# Substitutions in a minibinder against a DUF402 protein

A tryptophan projects from an exposed strand of the target, a DUF402 domain-containing protein from Micromonosporaceae. The starting design, a 66-residue minibinder, surrounds this ring with nonpolar side chains. Each of its two strands pairs with a target strand, and its first helix faces a cluster of acidic residues.

Target sequence: MVLLAAGRPWVAWWVGDPADRRLEIDVCLPPEITEAGWRYIDLELDPVLHERDSRVEIEDWDEYEQSCRNGWMSADEAKLAQSTAEDRAGALRRRDEPWQERGWQMLSQQT

Starting binder: MASARAAKKAAKKGRRGHSLLYYDFDIDSILERDDDLLFVRARLVGVAPVGADDDEEEELLRRAAR

This is the structural model for those sequences.
């Protein structure tokens, strides 16, 4: 299940893996959203909340650093990616977004 | 069927390109809409390096579908 929001440089994914339930954030350029779908450019970093132990981490720093070294991201894109990842990780730790729990409720209702 | 998230991650791991990736999803269903928030179920339908030709896109889609 996915949360989309116009103009936001991230997308939220609820992963219901029984071994490791996770709320994963894809940091990205703001998605292009239509009635039928959406598309986005992934900016490498993935803030993740592990629900079992409430651990939050930012994954894929190695891919982020590779993209920077290779010049695949502009300086502005790299800055956006890092600041967005840190902001979203903070929000995950605080659990102050009402949609965080709503996503788990909707996922459970679809089993 | 593999989830859309698993397919997206598989496509990223299969990257041979020299650029960022575009990911393209169809919306299978809208579960809830709240102001600008849209909760959806989705399916991965396209992956390409930025600036890729059609052959590169097809190969990335095959990897994602595995």
């Amino acid at each position: 299940m996915v949360l989309l929001a116009a103009g936001r440089p991230w997308v939220a994914w609820w992963v219901g893996d029984p071994a490791d339930r996770r709320l994963e954030i894809d940091v990205c350029l703001p998605p292009e959203i239509t009635e039928a779908g959406w598309r986005y450019i992934d900016l490498e970093l993935d803030p993740v909340l592990h629900e079992r132990d409430s651990r939050v981490e930012i994954e894929d720093w190695d891919e982020y650093e590779q993209s920077c070294r290779n010049g695949w991201m502009s300086a502005d894109e790299a800055k956006l990616a890092q600041s967005t990842a840190e902001d979203r990780a903070g929000a995950l730790r605080r659990r102050d977004e009402p949609w965080q729990e709503r996503g788990w409720q909707m996922l459970s209702q679809q089993t | 069927m593999a989830s859309a998230r698993a397919a997206k991650k598989a496509a990223k791991k299969g990257r041979r390109g020299h650029s960022l990736l575009y990911y393209d999803f169809d919306i299978d269903s809208i579960l809830e809409r709240d102001d600008d928030l849209l909760f959806v179920r989705a399916r991965l339908v396209g992956v390409a390096p930025v600036g890729a030709d059609d052959d590169e896109e097809e190969e990335l889609l095959r990897r994602a579908a595995r």

The structures and the direction of every change in binding are computed predictions, unconfirmed by measurement. Each step modifies the reference, the best design so far.

## Step 1: D to Y at position 24, L to E at position 37, D to P at position 53

All told, this variant is predicted to bind more strongly, and it becomes the reference. Binder Y24 lies against target R39, as the aspartate did, and adds a hydrogen bond. Binder E37 keeps target L3 but exchanges contact with W99 for a salt bridge to R8. Binder loop position 53 has no lasting contact before or after. Either new polar interaction could explain the gain.

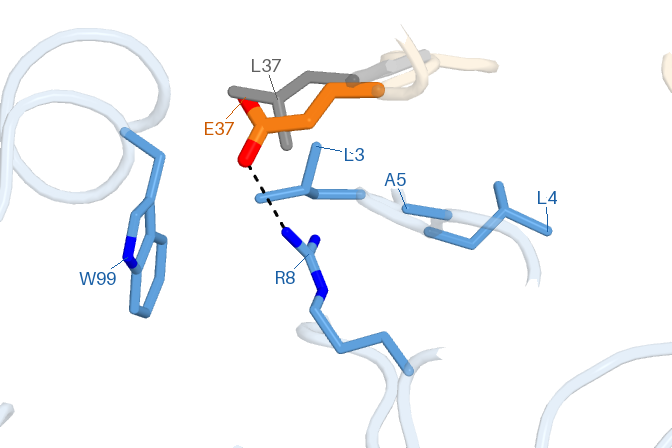
L to E at position 37, with the old side chain gray, the new one orange, and target L3, R8 and W99 blue. These views use one predicted model apiece and draw its polar contacts as dashes; the description keeps to bonds found in a majority of the models.

## Step 2: A to V at position 42

Prediction places this substitution level with the reference, which stays. On the second strand, valine reaches target V2 and W13 instead of W38. Meanwhile binder F25 loses its packing on target W38, and binder I27 separates from target A36, perhaps cancelling the benefit.

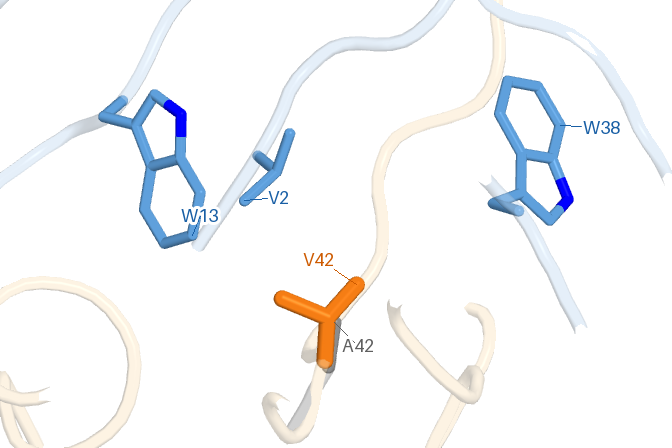
A to V at position 42, with target V2, W13 and W38.

## Step 3: F to Y at position 39, A to I at position 42

If these substitutions are introduced, binding is expected to weaken, so neither is kept. Binder F39 occupies a largely nonpolar pocket formed by target M1, L3, W14, W99, R102 and M106. Tyrosine loses M1 and W14 there and gains G103. Binder I42 trades target W38 for V2 and W13, while binder F25 loses target W13. Crowding by isoleucine is one possible cause.

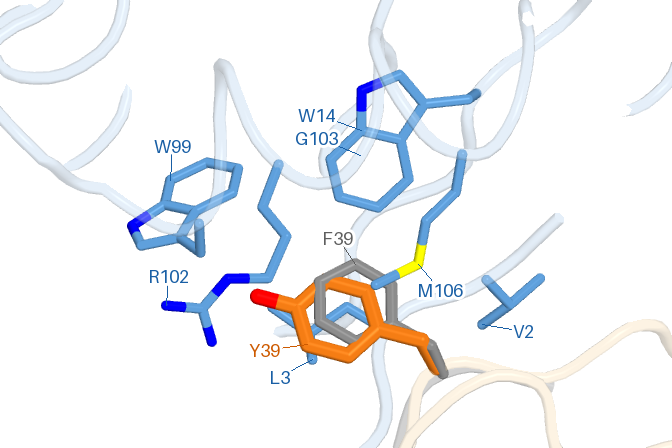
F to Y at position 39, with target L3, W14, W99 and R102.

## Step 4: L to Y at position 20, V to M at position 40, R to K at position 66

This variant is predicted to bind far more weakly and is discarded. In the reference, binder L20 nestles among target I41, E44, W72 and M73, binder V40 pairs with target V2 and touches W38, and the binder's last residue has no stable contact. The variant cannot be placed reliably, so overfilling at position 20 or 40 is only a conjecture.

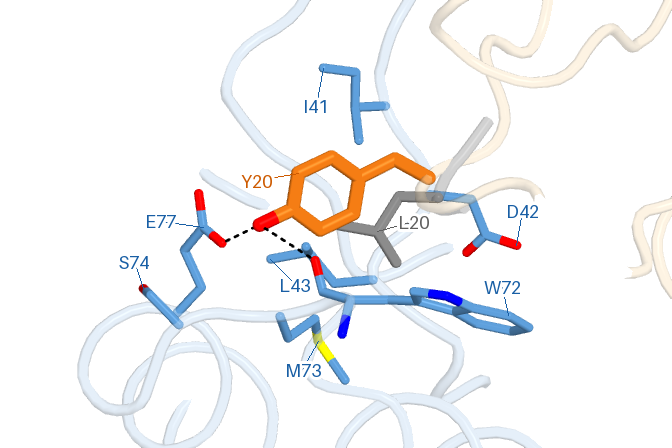
L to Y at position 20, with target I41, W72 and M73.

## Step 5: K to F at position 8, Y to F at position 23

The calculation ranks this pair below the reference, and it is dropped. On the first helix, binder F8 still touches target D42 but cannot form lysine's salt bridges to target D26 and D42. Binder F23 preserves the backbone pairing with target Y40 and the contact with D42. A nonpolar ring among carboxylates seems the likelier problem, although the two effects are not separated.

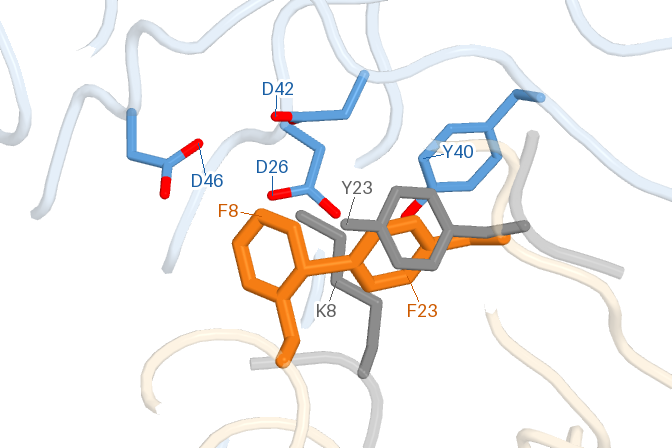
K to F at position 8 and Y to F at position 23, with target D26, Y40, D42 and D46.

## Step 6: G to S at position 17, L to E at position 61

With these substitutions, predicted binding stays about the same, and the reference stands. Binder loop position 17 only grazes target W72 with either residue. Position 61, on the second helix, has no persistent contact in either form.

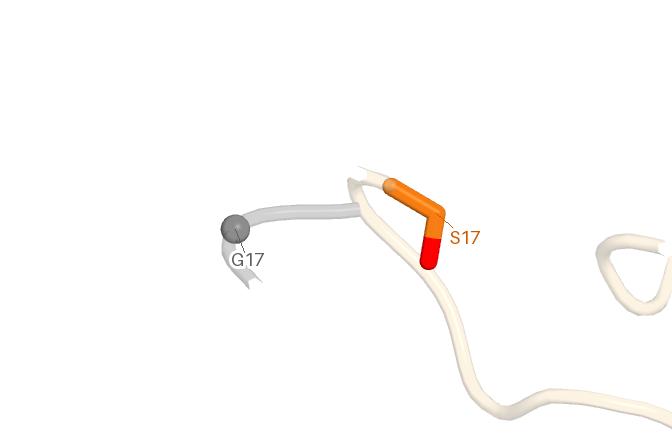
G to S at position 17, with the old binder overlaid on the new pose and no target residue near enough to draw.

## Step 7: Y to E at position 22

Overall, this variant is modelled to bind no differently and is not adopted. On the first strand, glutamate still touches target R39 and I41, gives up Y40 and forms a salt bridge with R39. Binder Y24 loses its hydrogen bond to that arginine, so one polar interaction may simply replace another.

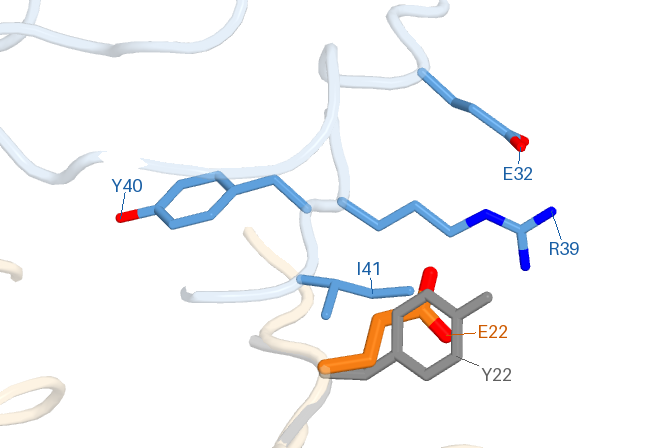
Y to E at position 22, with target E32, R39, Y40 and I41.

## Step 8: I to V at position 27

Prediction puts valine level with the reference, and isoleucine stays. Binder I27 pairs with the backbone of target A36 and rests on A36, G37 and W38, whereas the shorter valine merely brushes W38. The contacts do not explain why this loss is tolerated.

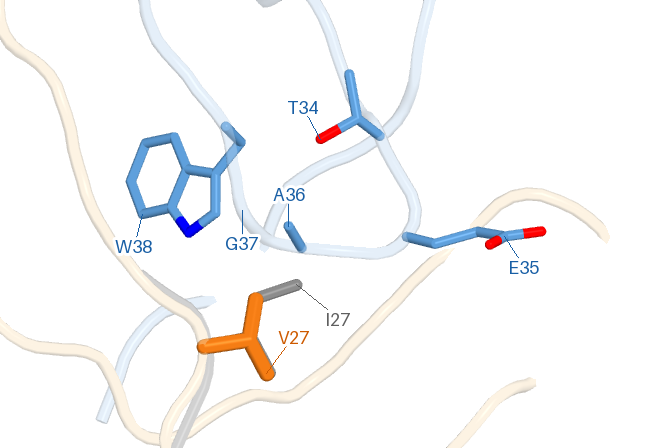
I to V at position 27, with target A36, G37 and W38.

## Step 9: F to Y at position 39, A to W at position 64

If both are introduced, binding is expected to stay about the same, and neither is retained. Binder Y39 remains in its pocket, losing target M1 and W99 and gaining G103. From the second helix, binder W64 newly reaches target E32, T34, W38 and R39, with a backbone hydrogen bond to T34. The two changes may offset each other, or both may matter little.

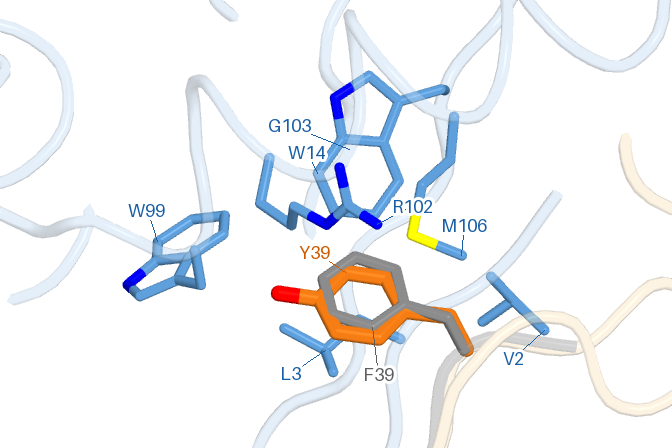
F to Y at position 39, with target W14, W99, G103 and M106.

## Step 10: L to M at position 21, F to Y at position 39

On balance, this variant is predicted to bind no differently, leaving the reference unchanged. Binder position 21 pairs with target D42 through its backbone, which methionine preserves. Binder Y39 again loses target M1 and W99. The pocket appears to tolerate the hydroxyl without rewarding it.

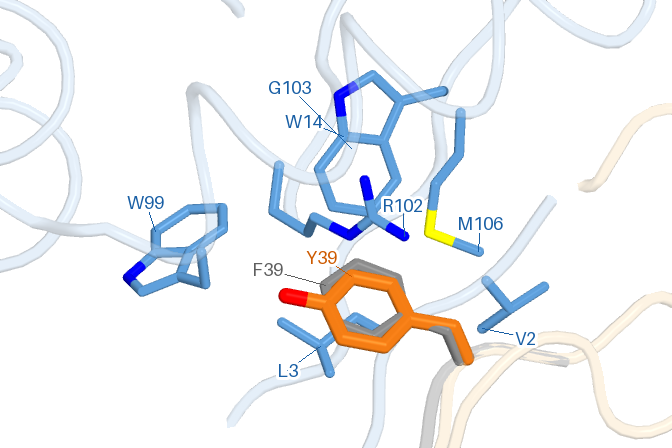
F to Y at position 39, with target L3, W14, R102 and M106.

## Step 11: K to A at position 12, Y to L at position 24, A to E at position 42

Modelling places this variant below the reference, and it is set aside. Binder K12 forms salt bridges with target D42, E44, D60 and E63, all of which alanine forfeits. Binder L24 cannot hydrogen-bond to target R39 and scarcely reaches it. Binder E42 leaves target W38 for W13 and the backbone of M1. Removing the lysine is a plausible cost, but any of these substitutions could contribute.

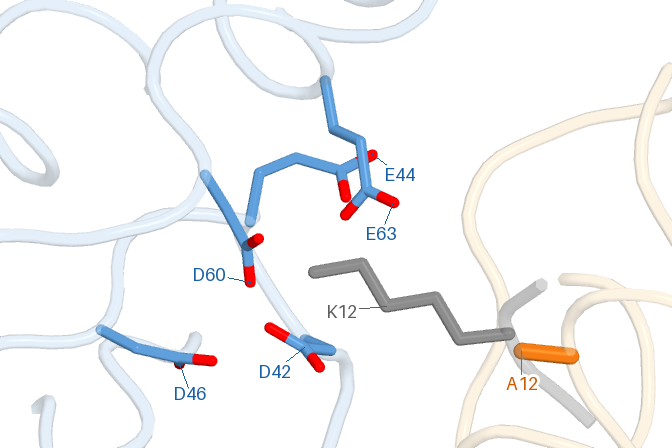
K to A at position 12, with target D42, E44, D60 and E63.

## Step 12: H to K at position 18

With lysine introduced here, computed binding stays about the same, so histidine remains. This binder loop residue hydrogen-bonds to target W72 through its own backbone in both designs, which probably explains why the side chain matters little.

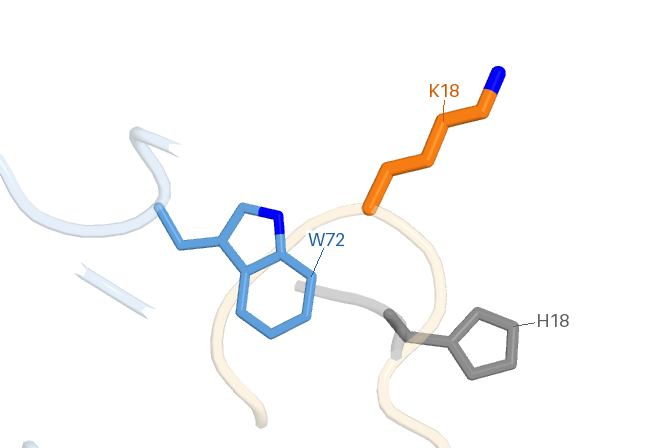
H to K at position 18, with target W72.

## Step 13: A to I at position 64

All told, this variant is predicted to bind more strongly and becomes the reference. Alanine makes no lasting contact, but isoleucine lies against target G37, W38 and R39, and its backbone hydrogen-bonds to T34. A branched nonpolar side chain plausibly anchors the second helix on this strand. Tryptophan reaches the same region in step 9 without a net gain, suggesting that fit counts for more than bulk, although that variant also changes position 39.

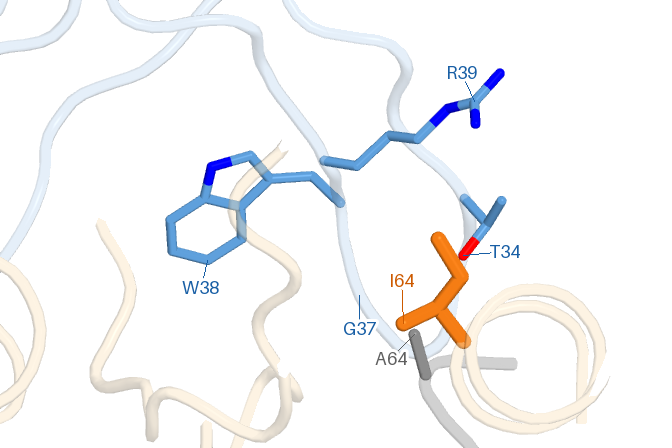
A to I at position 64, with target T34, G37, W38 and R39.

## Step 14: Y to E at position 22

Prediction now places this substitution below the reference, and it is not kept. Glutamate again exchanges contact with target Y40 for a salt bridge to R39. In addition, binder Y23 loses its packing on target Y40, and binder I64 loses its hydrogen bond to target T34. The contrast with step 7 suggests that the effect depends on the surrounding sequence.

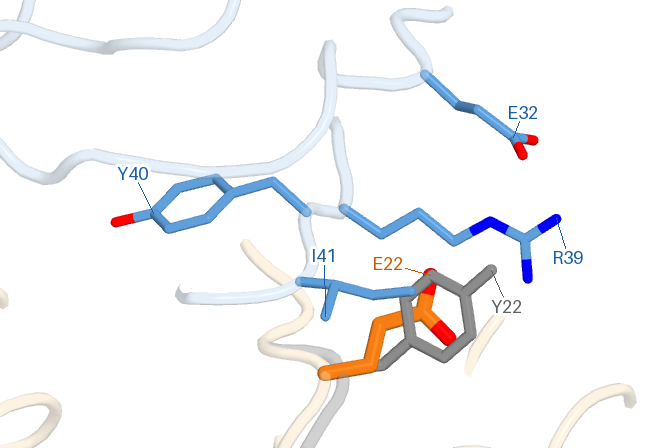
Y to E at position 22, beside target R39, Y40 and I41.

## Step 15: Y to I at position 23, Y to A at position 24, D to L at position 26

If these first-strand substitutions are made, binding is expected to weaken, so the reference holds. Binder I23 retains tyrosine's contacts with target Y40 and D42, and binder L26 settles against target A36. Binder A24, however, loses the hydrogen bond and most contact with target R39, while binder R5 loses target W13 and D26. Uncovering the target arginine may contribute, as in step 11.

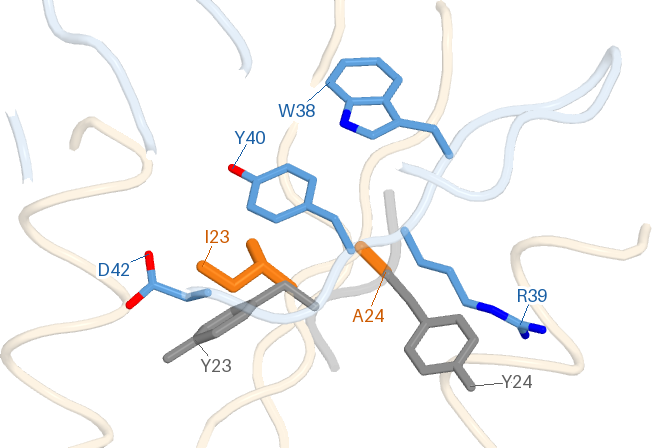
Y to I at position 23 and Y to A at position 24, with target W38, R39, Y40 and D42.

## Step 16: Y to E at position 22, D to A at position 26

Taken together, these substitutions are predicted to strengthen binding, and both enter the reference. Binder E22 forms its salt bridge with target R39 while keeping Y40 and I41. Binder A26, like the aspartate, only skims target A36 and G37.

Yet position 26 is the sole difference from step 14, so alanine helps when E22 is present. Its direct contacts do not show why. Removing a nearby negative charge may make the glutamate easier to accommodate.

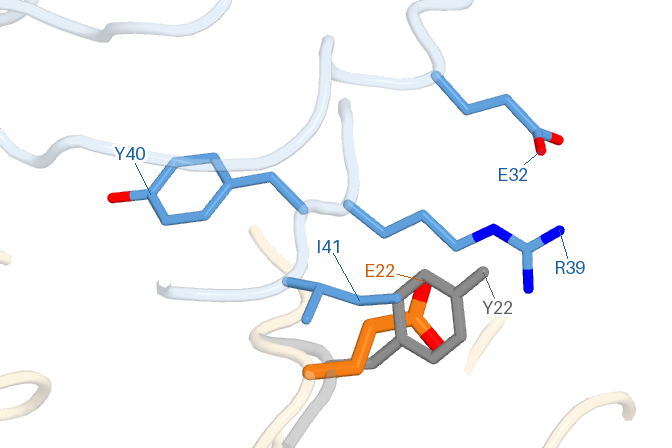
Y to E at position 22, near target E32, R39, Y40 and I41.

## Step 17: I to Q at position 27, I to V at position 64

The calculation ranks this pair far below the reference, and it is discarded. Binder Q27 keeps the backbone pairing with target A36 and adds a hydrogen bond to the backbone of E35, but no longer rests on A36, G37 and W38. Binder V64 retains target A36 and loses G37. Binder R5 and K8 also lose salt bridges. Thinning the nonpolar cover from both positions may unsettle the wider interface.

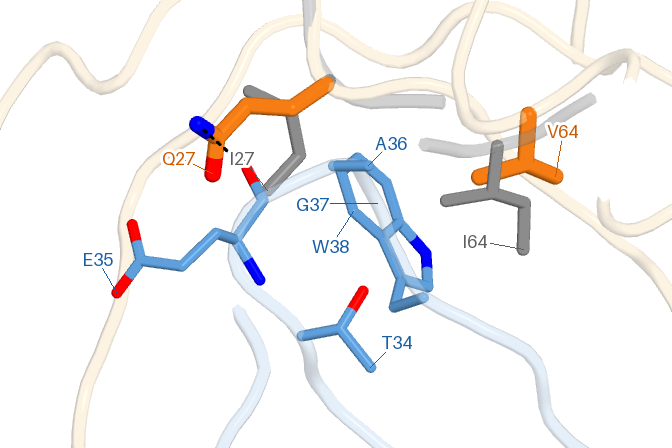
I to Q at position 27 and I to V at position 64, with target E35, A36, G37 and W38.

## Step 18: K to Q at position 8

If glutamine is introduced here, binding is predicted to improve, and the substitution is kept. Lysine's salt bridges to target D26 and D42 give way to hydrogen bonds with target D26 and Y40, and binder R5 gains packing on target D26. With binder R5, K9 and K12 already supplying positive charge, a neutral amide may ease repulsion along the helix while still satisfying polar partners, which the phenylalanine of step 5 cannot do.

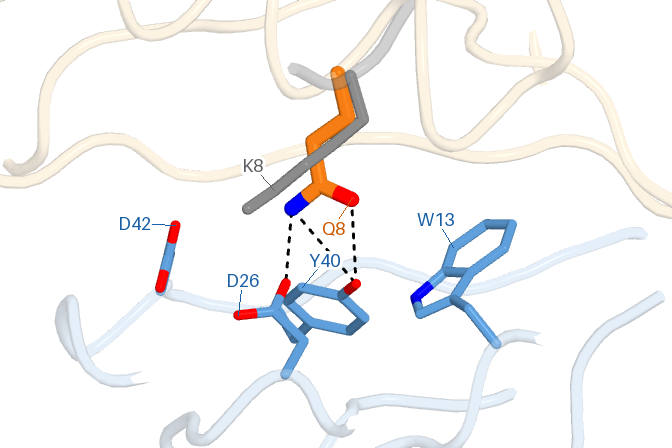
K to Q at position 8, with target W13, D26, Y40 and D42.

## The resulting design

The step 18 variant is the best overall and is predicted to bind far better than the start. It carries the new residues Q8, E22, Y24, A26, E37, P53 and I64.

Final binder: MASARAAQKAAKKGRRGHSLLEYYFAIDSILERDDDELFVRARLVGVAPVGAPDDEEEELLRRIAR

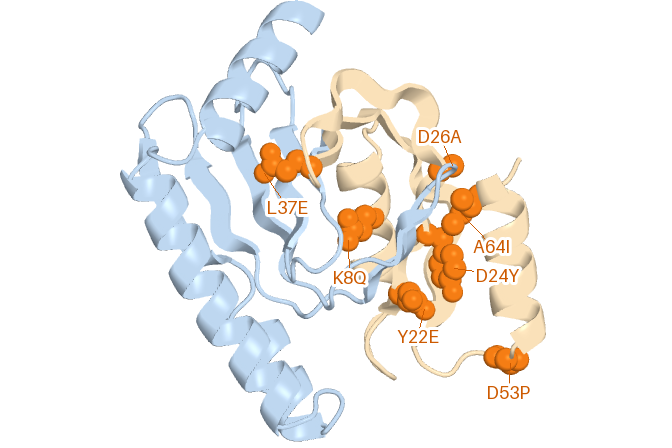
The final complex, with the target pale blue, the binder pale orange and the side chains that differ from the start as orange spheres.

## What this target wants from a binder

The predictions favor backbone pairing along both target strands, supported by well-fitted nonpolar side chains. Binder F25, I27, V40 and A42 surround target W38, binder L20 sits beside target W72 and M73, and binder F39 fills the pocket at target W14 and W99. Isoleucine at position 64 adds an anchor from the second helix.

The acidic cluster is met by binder R5 and K12, with neutral, polar glutamine preferred at position 8. Around target R39, the favored combination is binder Y24 and E22, the latter accompanied by A26. Binder E37 complements target R8, although its individual benefit is untested.

The predictions disfavor E22 alongside I64 while binder D26 remains. Other warnings come from combined substitutions and are less certain: avoid enlarging positions 20 and 40, placing a nonpolar ring at 8, removing the lysine at 12 or the tyrosine at 24, and making position 27 polar while shortening 64.